Researcher: The binder covers a surface of loops and a neighbouring helix on a Nudix hydrolase domain-containing protein from the Patescibacteria group, where nonpolar side chains lie among charged ones.

The target sequence is MAQFFNDDGELVHESVGVIVQNPQREILLFKRVKYPFLWTIPAGHRDIGEDPRLAATRELGEETAIVAEDELQELFVGEIRGDSCVGGVDIHFWYAYLYHVKEDIVPVIEAEEGTQWGWFAPQDIPLVTLPVRYLLSQTSVRKLL

The starting minibinder, 74 residues long, is QEELVAELKAKMKERGLRFEKEGDKYKIYNEDNKFLTKGNDTNLLDEADTVEQAKEIFKQIVEMIKSGLGNLFQ

Co-folded model of the target and the binder:
Amino acid sequence: MAQFFNDDGELVHESVGVIVQNPQREILLFKRVKYPFLWTIPAGHRDIGEDPRLAATRELGEETAIVAEDELQELFVGEIRGDSCVGGVDIHFWYAYLYHVKEDIVPVIEAEEGTQWGWFAPQDIPLVTLPVRYLLSQTSVRKLL
Amino acid sequence: QEELVAELKAKMKERGLRFEKEGDKYKIYNEDNKFLTKGNDTNLLDEADTVEQAKEIFKQIVEMIKSGLGNLFQ
Repeated sequence: MAQFFNDDGELVHESVGVIVQNPQREILLFKRVKYPFLWTIPAGHRDIGEDPRLAATRELGEETAIVAEDELQELFVGEIRGDSCVGGVDIHFWYAYLYHVKEDIVPVIEAEEGTQWGWFAPQDIPLVTLPVRYLLSQTSVRKLL
Repeated sequence: QEELVAELKAKMKERGLRFEKEGDKYKIYNEDNKFLTKGNDTNLLDEADTVEQAKEIFKQIVEMIKSGLGNLFQ
């Protein structure tokens, strides 16, 4: 997985994620079966040398079987703290993207990632992971949703 | 295990949360925490298979509150 040391000398892992939005402007969330056991968006770590947008497209397909036919829209790029992962790092540099589906779809959530899923209005979501909560708190993100 | 459950229940209650073992699940409900907003069908925030998982979920909730991320303002 891609990683680096930030200006403060802290180890940072690189993450990608996709907010999938339906025509009702609801977002796709699924409940993780692994730590942190909260609701999240399709997401994963970026591979070394992998373009972040392609990594996000790959993770979207692997976790939901959604094959993006259009380029993902850039939504957020930046460091998010308090995002603990099983690798023992709690700082991630995120590349988050937005993808609109033309109709409500039934995603095929990878069973090792989650078994519960739903479409949620952004103002009425379940308890999501800290990075998703941070993304949804950003004004620049909210005005695109 | 019972000591940890009782400790978590007390700590969660201090933050307006109710922690219960219901069957094989540990469930966390939002009763009085106005910083955490929740949908209107149930007060259930989350559930876990073990008390250790519930402790980790609670740590995440506390971190969200400390970071100003508990209420998403919509």

How do they meet?

Modeller: All structures and binding effects here are computed, not measured. The binder's second helix lays Q53, E56, I57 and Q60 across the target loop from Y35 to L38, while I61 and M64 meet target L127. Binder M64, L69 and L72 gather around target R133, and binder D46 forms a salt bridge with target K31. Every swap is made in the binder, on the baseline, meaning the best design so far.

Researcher: What do I61L, E63S and L72N do together?

Modeller: Computed binding goes down. In the baseline, helix residues I61 and E63 rest on target L127 and L130 respectively, and loop residue L72 meets target I125, R133, L136 and S137. Polar asparagine may suit that partly greasy patch poorly, but the mutant has no reliable pose and no swap is isolated.

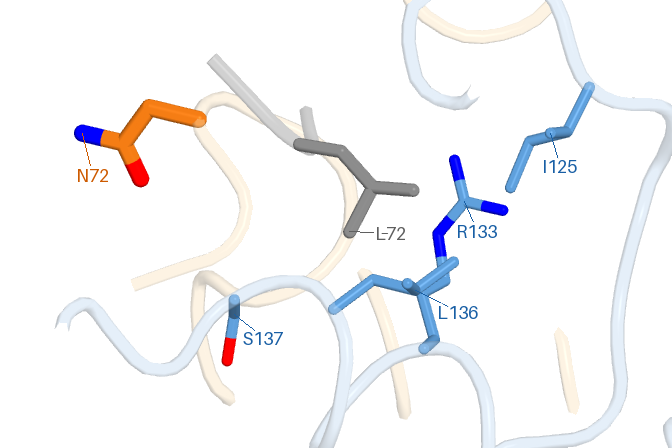
L72N overlaid on the baseline pose, with the old side chain gray, the new one orange and target I125, R133, L136 and S137 blue. The close-ups each come from a single predicted structure, whose polar contacts are dashed; a bond that most other predictions lack is treated as absent in the text.

Researcher: And E47G, in the third strand?

Modeller: It is computed to be unfavorable. E47 only grazes target K31, and the mutant's placement is uncertain, so contacts explain little. Flexible glycine may loosen the strand that carries binder D46.

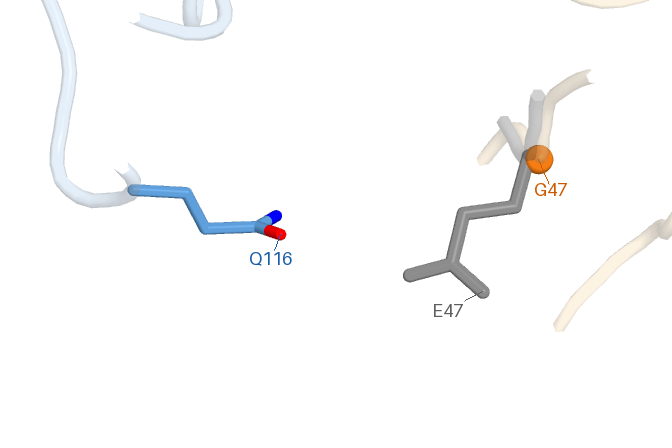
E47G overlaid on the baseline pose, near target Q116.

Researcher: How about L45V, I61M and M64W?

Modeller: This mutant is expected to be a weaker binder. Baseline L45 brushes target L127, I61 rests on it, and M64 fits among target L127, T129, L130 and R133. A rigid tryptophan may crowd a space that methionine can bend into, though there is no dependable pose to show it.

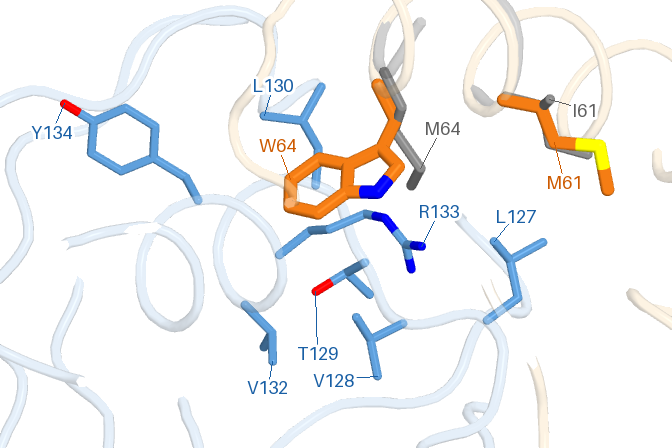
M64W and I61M overlaid on the baseline pose, with target L127, T129, L130 and R133.

Researcher: What does L45F do alone?

Modeller: Computed binding drops. This strand leucine makes only glancing contact with target L127, and the mutant cannot be placed with confidence. Perhaps the position lacks room for a ring.

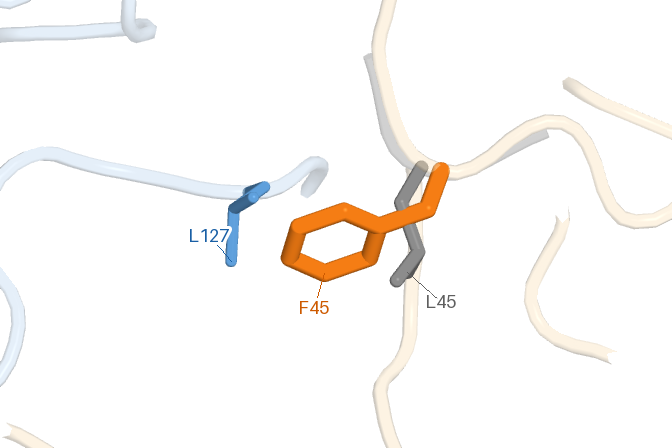
L45F overlaid on the baseline pose, beside target L127.

Researcher: What about L36F with E63A?

Modeller: Computed binding goes up, and the mutant becomes the baseline. Loop residue L36 hardly reaches target R133, whereas F36 lies against it, plausibly because an aromatic face suits arginine's flat, charged group. A63 gives up most of the contact with target L130. Binder L45 also settles on target L127, and L72 gains a backbone hydrogen bond to target R142. Either swap could be responsible.

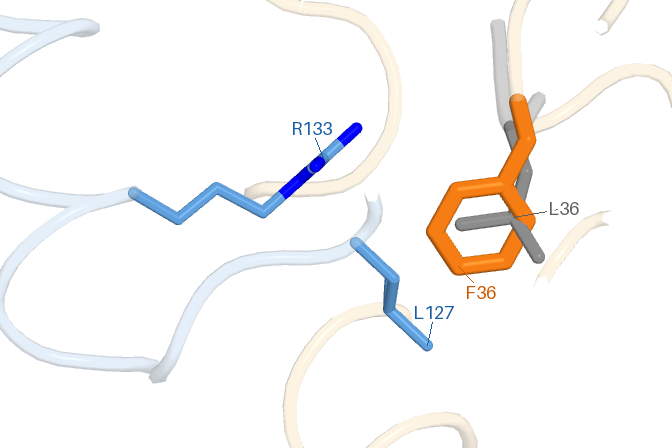
L36F with target L127 and R133.

Researcher: How does Q60T fare, in the second helix?

Modeller: The swap is computed to be unfavorable. Q60 spans target P36 and L38, while threonine keeps only L38, probably for lack of reach. Binder L45 and D46 also lose target L127, and binder E56 loses target F37.

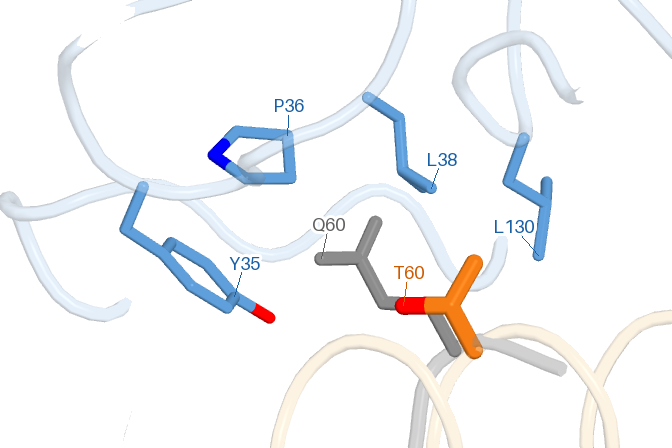
Q60T with target Y35, P36 and L38.

Researcher: Take E47W, L72V and F73L.

Modeller: Computed binding falls. W47 keeps the backbone bond to target K31 and adds packing on K31 and Q116. In the binder's tail, the shorter V72 loses target I125, and L73 trades target Q123 for I125. Binder D46 gains a bond to target W39, but L45 leaves target L127. The added contacts apparently do not repay the losses.

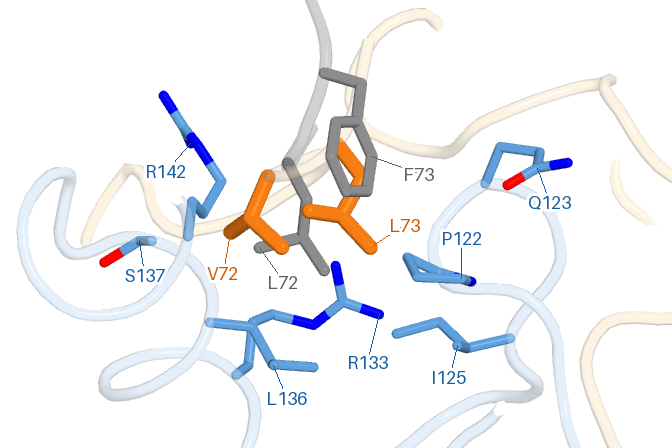
L72V and F73L with target P122, I125, R133 and R142.

Researcher: What comes of N30L, G39L and N43K?

Modeller: The mutant is expected to be a stronger binder, and all three swaps join the baseline. L39 gives a binder loop a side chain that rests on target Q123, where glycine has no steady contact. Positions 30 and 43 make no lasting target contact before or after. Binder T37 gains a backbone bond to target R133, while the tail loses packing on target L136 and P122 and its bond to R142. Better seating of the loop is a plausible cause, but L39 is never tried alone.

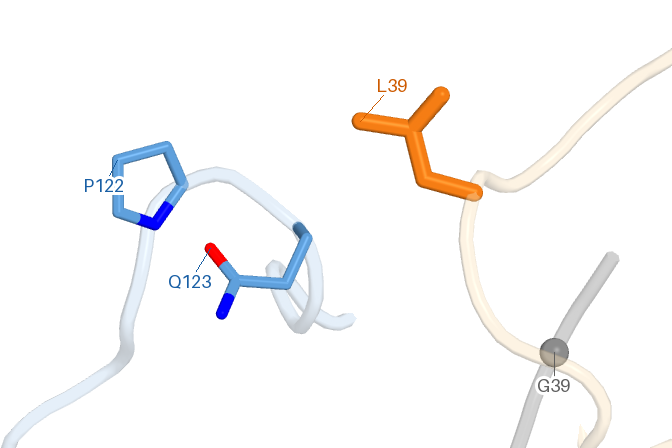
G39L near target P122 and Q123, with the old binder overlaid on the new pose.

Researcher: And L72E?

Modeller: Computed binding goes down sharply. Leucine lies against target R133 and S137, whereas glutamate scarcely reaches R133 despite the opposite charge. Binder F36, T37 and L39 also lose contacts with target L127, R133 and Q123 respectively. Nonpolar packing seems to matter more here than charge pairing.

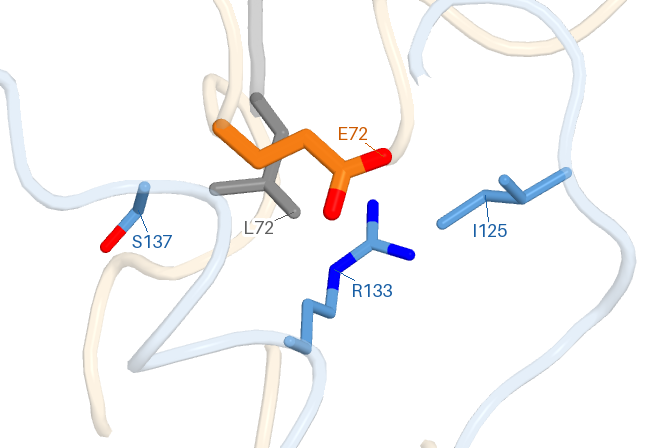
L72E with target I125, R133 and S137.

Researcher: What happens with F36Q, N40G and Q60L?

Modeller: They are computed to be strongly unfavorable. Baseline F36 covers target L127 and R133, N40 hydrogen-bonds to target D124, and Q60 bonds to target Y35. The swaps remove a ring and two hydrogen-bonding side chains from those roles. Any of them could matter, and no trustworthy pose emerges.

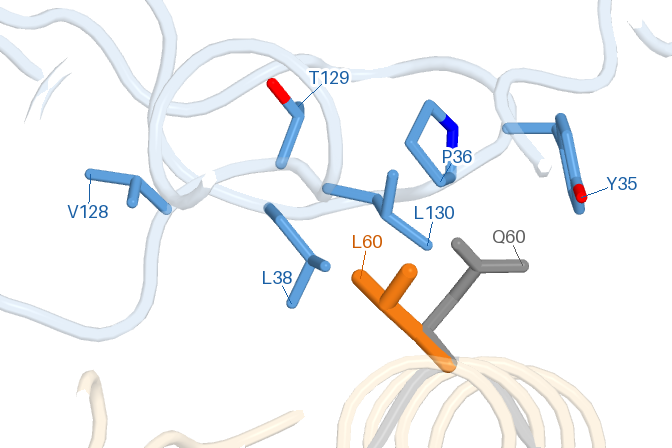
Q60L overlaid on the baseline pose, with target Y35, P36 and L38.

Researcher: How about Q53M, I61L and S67V, all in the second helix?

Modeller: A much weaker binder is expected. In the baseline, Q53 meets target F37, I61 meets target L127, and S67 skims target L130. The mutant's pose is unresolved, so the cause is unclear, but a greasier helix is not automatically a better fit.

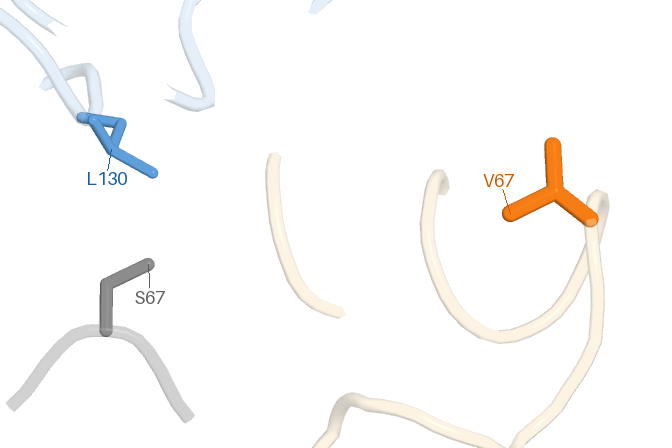
S67V overlaid on the baseline pose, beside target L130.

Researcher: And L45Q, I57G and I61F?

Modeller: Computed binding falls steeply. Baseline L45 and I61 share target L127, and I57 covers target F37 and L38. The swaps make one nonpolar contact polar, delete another and enlarge the third, and glycine may also destabilize the helix. With no settled pose, these explanations remain inferences.

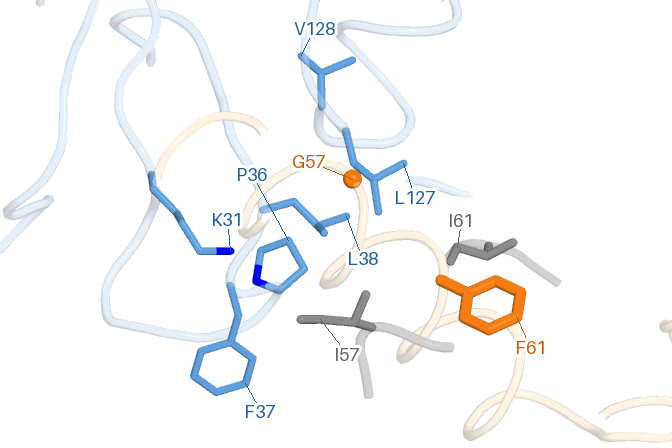
I57G and I61F overlaid on the baseline pose, with target F37, L38 and L127.

Researcher: What do Q60A, I61T and S67R give?

Modeller: The set is computed to be very unfavorable. A60 loses the bond to target Y35 and the packing on P36, only brushing L38, and T61 keeps little contact with target L127. Binder F36 and T37 also come away from target R133. New links, including binder R67 to the backbone of target R81 and binder K43 to target D124, seem a poor substitute.

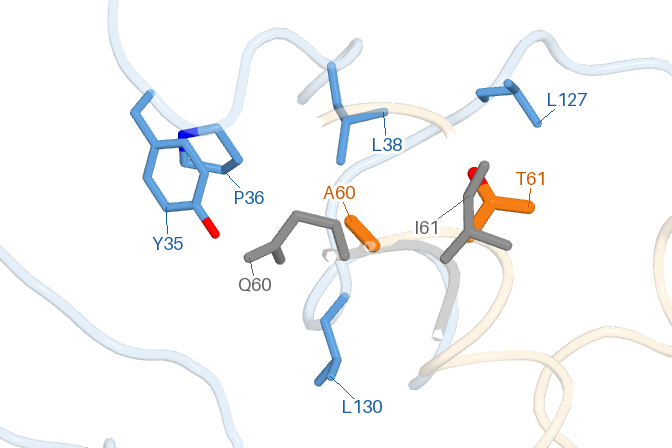
Q60A and I61T with target Y35, P36, L38 and L127.

Researcher: What about F36P by itself?

Modeller: Computed binding goes down a long way. Proline removes the ring that lies on target L127 and R133, and it restricts the loop's backbone. Either effect could explain the result, as the mutant has no clear placement.

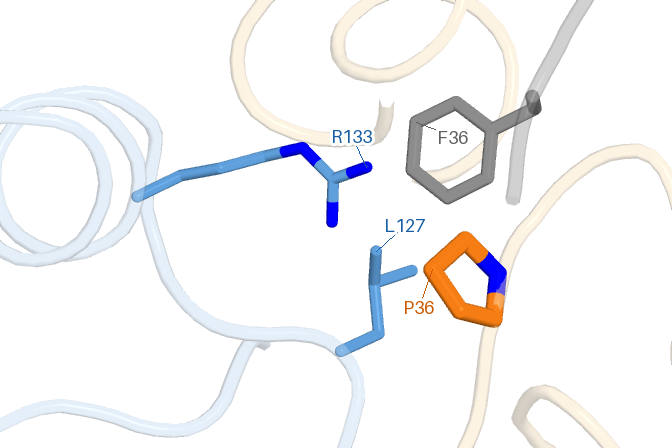
F36P overlaid on the baseline pose, with target L127 and R133.

Researcher: How do the strand swaps D46E and E47I fare?

Modeller: The mutant is expected to bind more weakly. E46 keeps the salt bridge to target K31 and bonds to target W39, but leaves L127. I47 makes a backbone bond to target K31, and binder L72 regains target I125, L136 and R142. These mostly added contacts do not explain the decline.

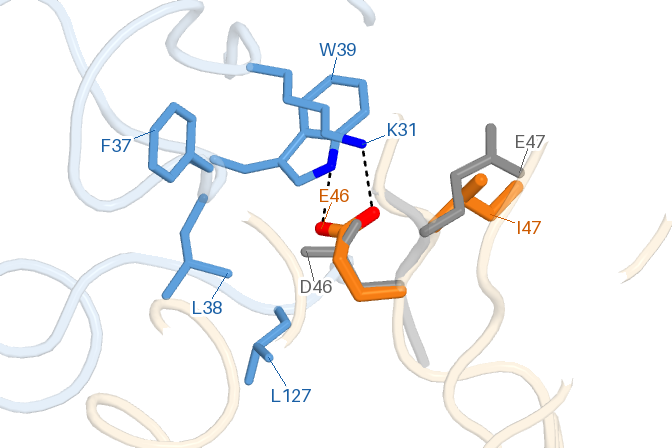
D46E and E47I with target K31, W39 and L127.

Researcher: And L69Q, in the loop after the second helix?

Modeller: It is computed to be highly unfavorable. L69 nestles against target L130 and Y134 while its backbone bonds to R133. Glutamine's amide probably suits that nonpolar pair badly, though its own contacts cannot be assigned reliably.

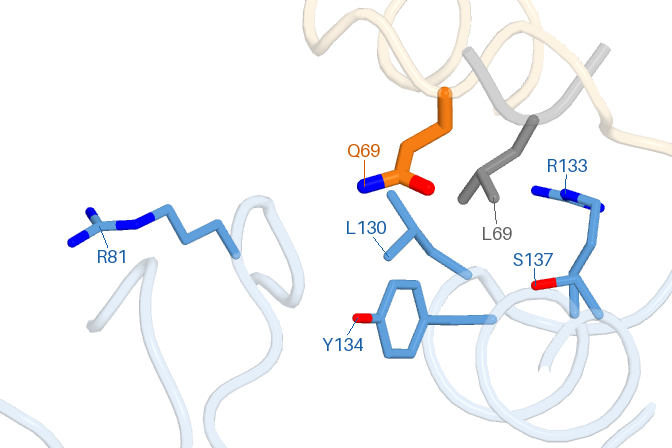
L69Q with target L130, R133 and Y134.

Researcher: What follows from T37D, N40P and D46E?

Modeller: Computed binding declines. The loop swaps lose the hydrogen bonds to target R133 and D124, and binder F36 and L39 slip off target L127 and Q123. E46 again holds target K31 and exchanges L127 for W39. A disturbed loop is a plausible cause, although D46E may contribute.

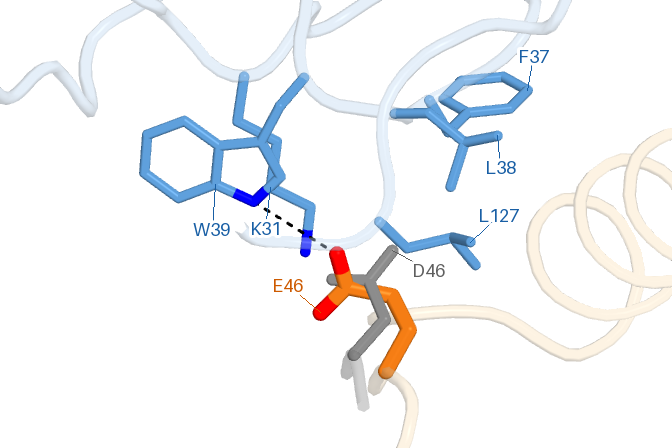
D46E with target K31, W39 and L127.

Researcher: What does E56A do?

Modeller: It is computed to be favorable and enters the baseline. E56 rests on target F37, while alanine touches both Y35 and F37. A small, helix-friendly side chain may sit more comfortably by these rings than a charged one.

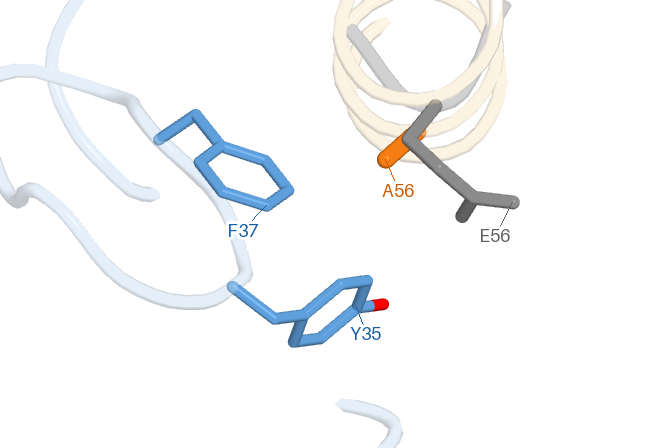
E56A with target Y35 and F37.

Researcher: And F36K, E47S and M64Q?

Modeller: This is expected to be a far weaker binder. K36 loses target L127 and R133, perhaps repelled by the arginine, and binder T37 loses its bond there too. S47 drops the backbone bond to target K31. Q64 bonds to the backbone of target V128 and keeps L130, but gives up T129 and R133. The shared loss around target R133 may be the main cost.

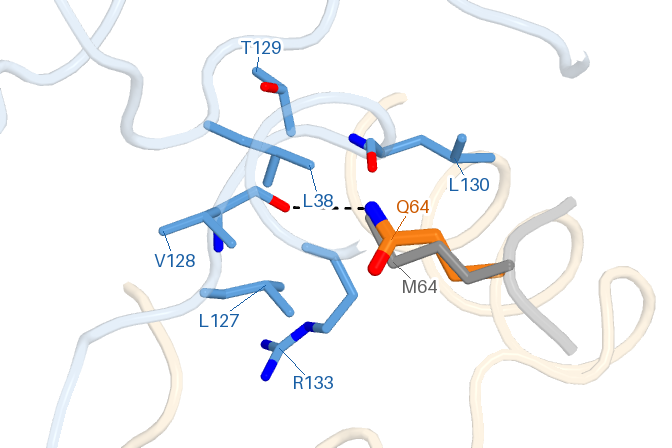
M64Q with target V128, T129, L130 and R133.

Researcher: Which design comes out best overall?

Modeller: The one carrying N30L, L36F, G39L, N43K, E56A and E63A. Its computed binding is far above the start's, and its predicted interface is confident.

Its sequence is QEELVAELKAKMKERGLRFEKEGDKYKIYLEDNKFFTKLNDTKLLDEADTVEQAKAIFKQIVAMIKSGLGNLFQ

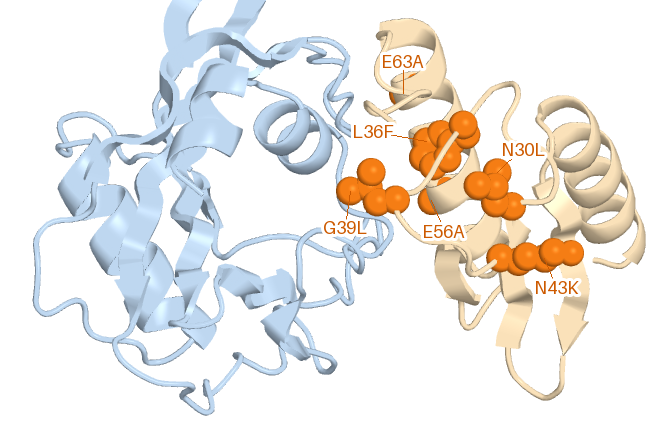
The final complex, with the target pale blue, the binder pale orange and the side chains that differ from the start as orange spheres.

Researcher: So what does this target want from a binder?

Modeller: The predictions favor nonpolar packing around target L127, L130 and R133, supplied by an aromatic ring at binder position 36, isoleucine at 61, methionine at 64 and leucines at 69 and 72. Backbone bonds from binder T37, L69 and G70 also hold R133, and binder L39 covers target Q123. Against the target's Y35 to L38 loop, they favor a small residue at binder position 56, nonpolar I57 and the long, hydrogen-bonding Q60, with binder D46 pairing with target K31 nearby.

Single swaps argue against glutamine at 69, glutamate at 72, proline at 36, threonine at 60, phenylalanine at 45 and glycine at 47. The preferences at 39, 46, 57, 61 and 64 are less certain because they rest on combined swaps. In general, the predictions disfavor giving up fitted packing for an extra hydrogen bond or salt bridge.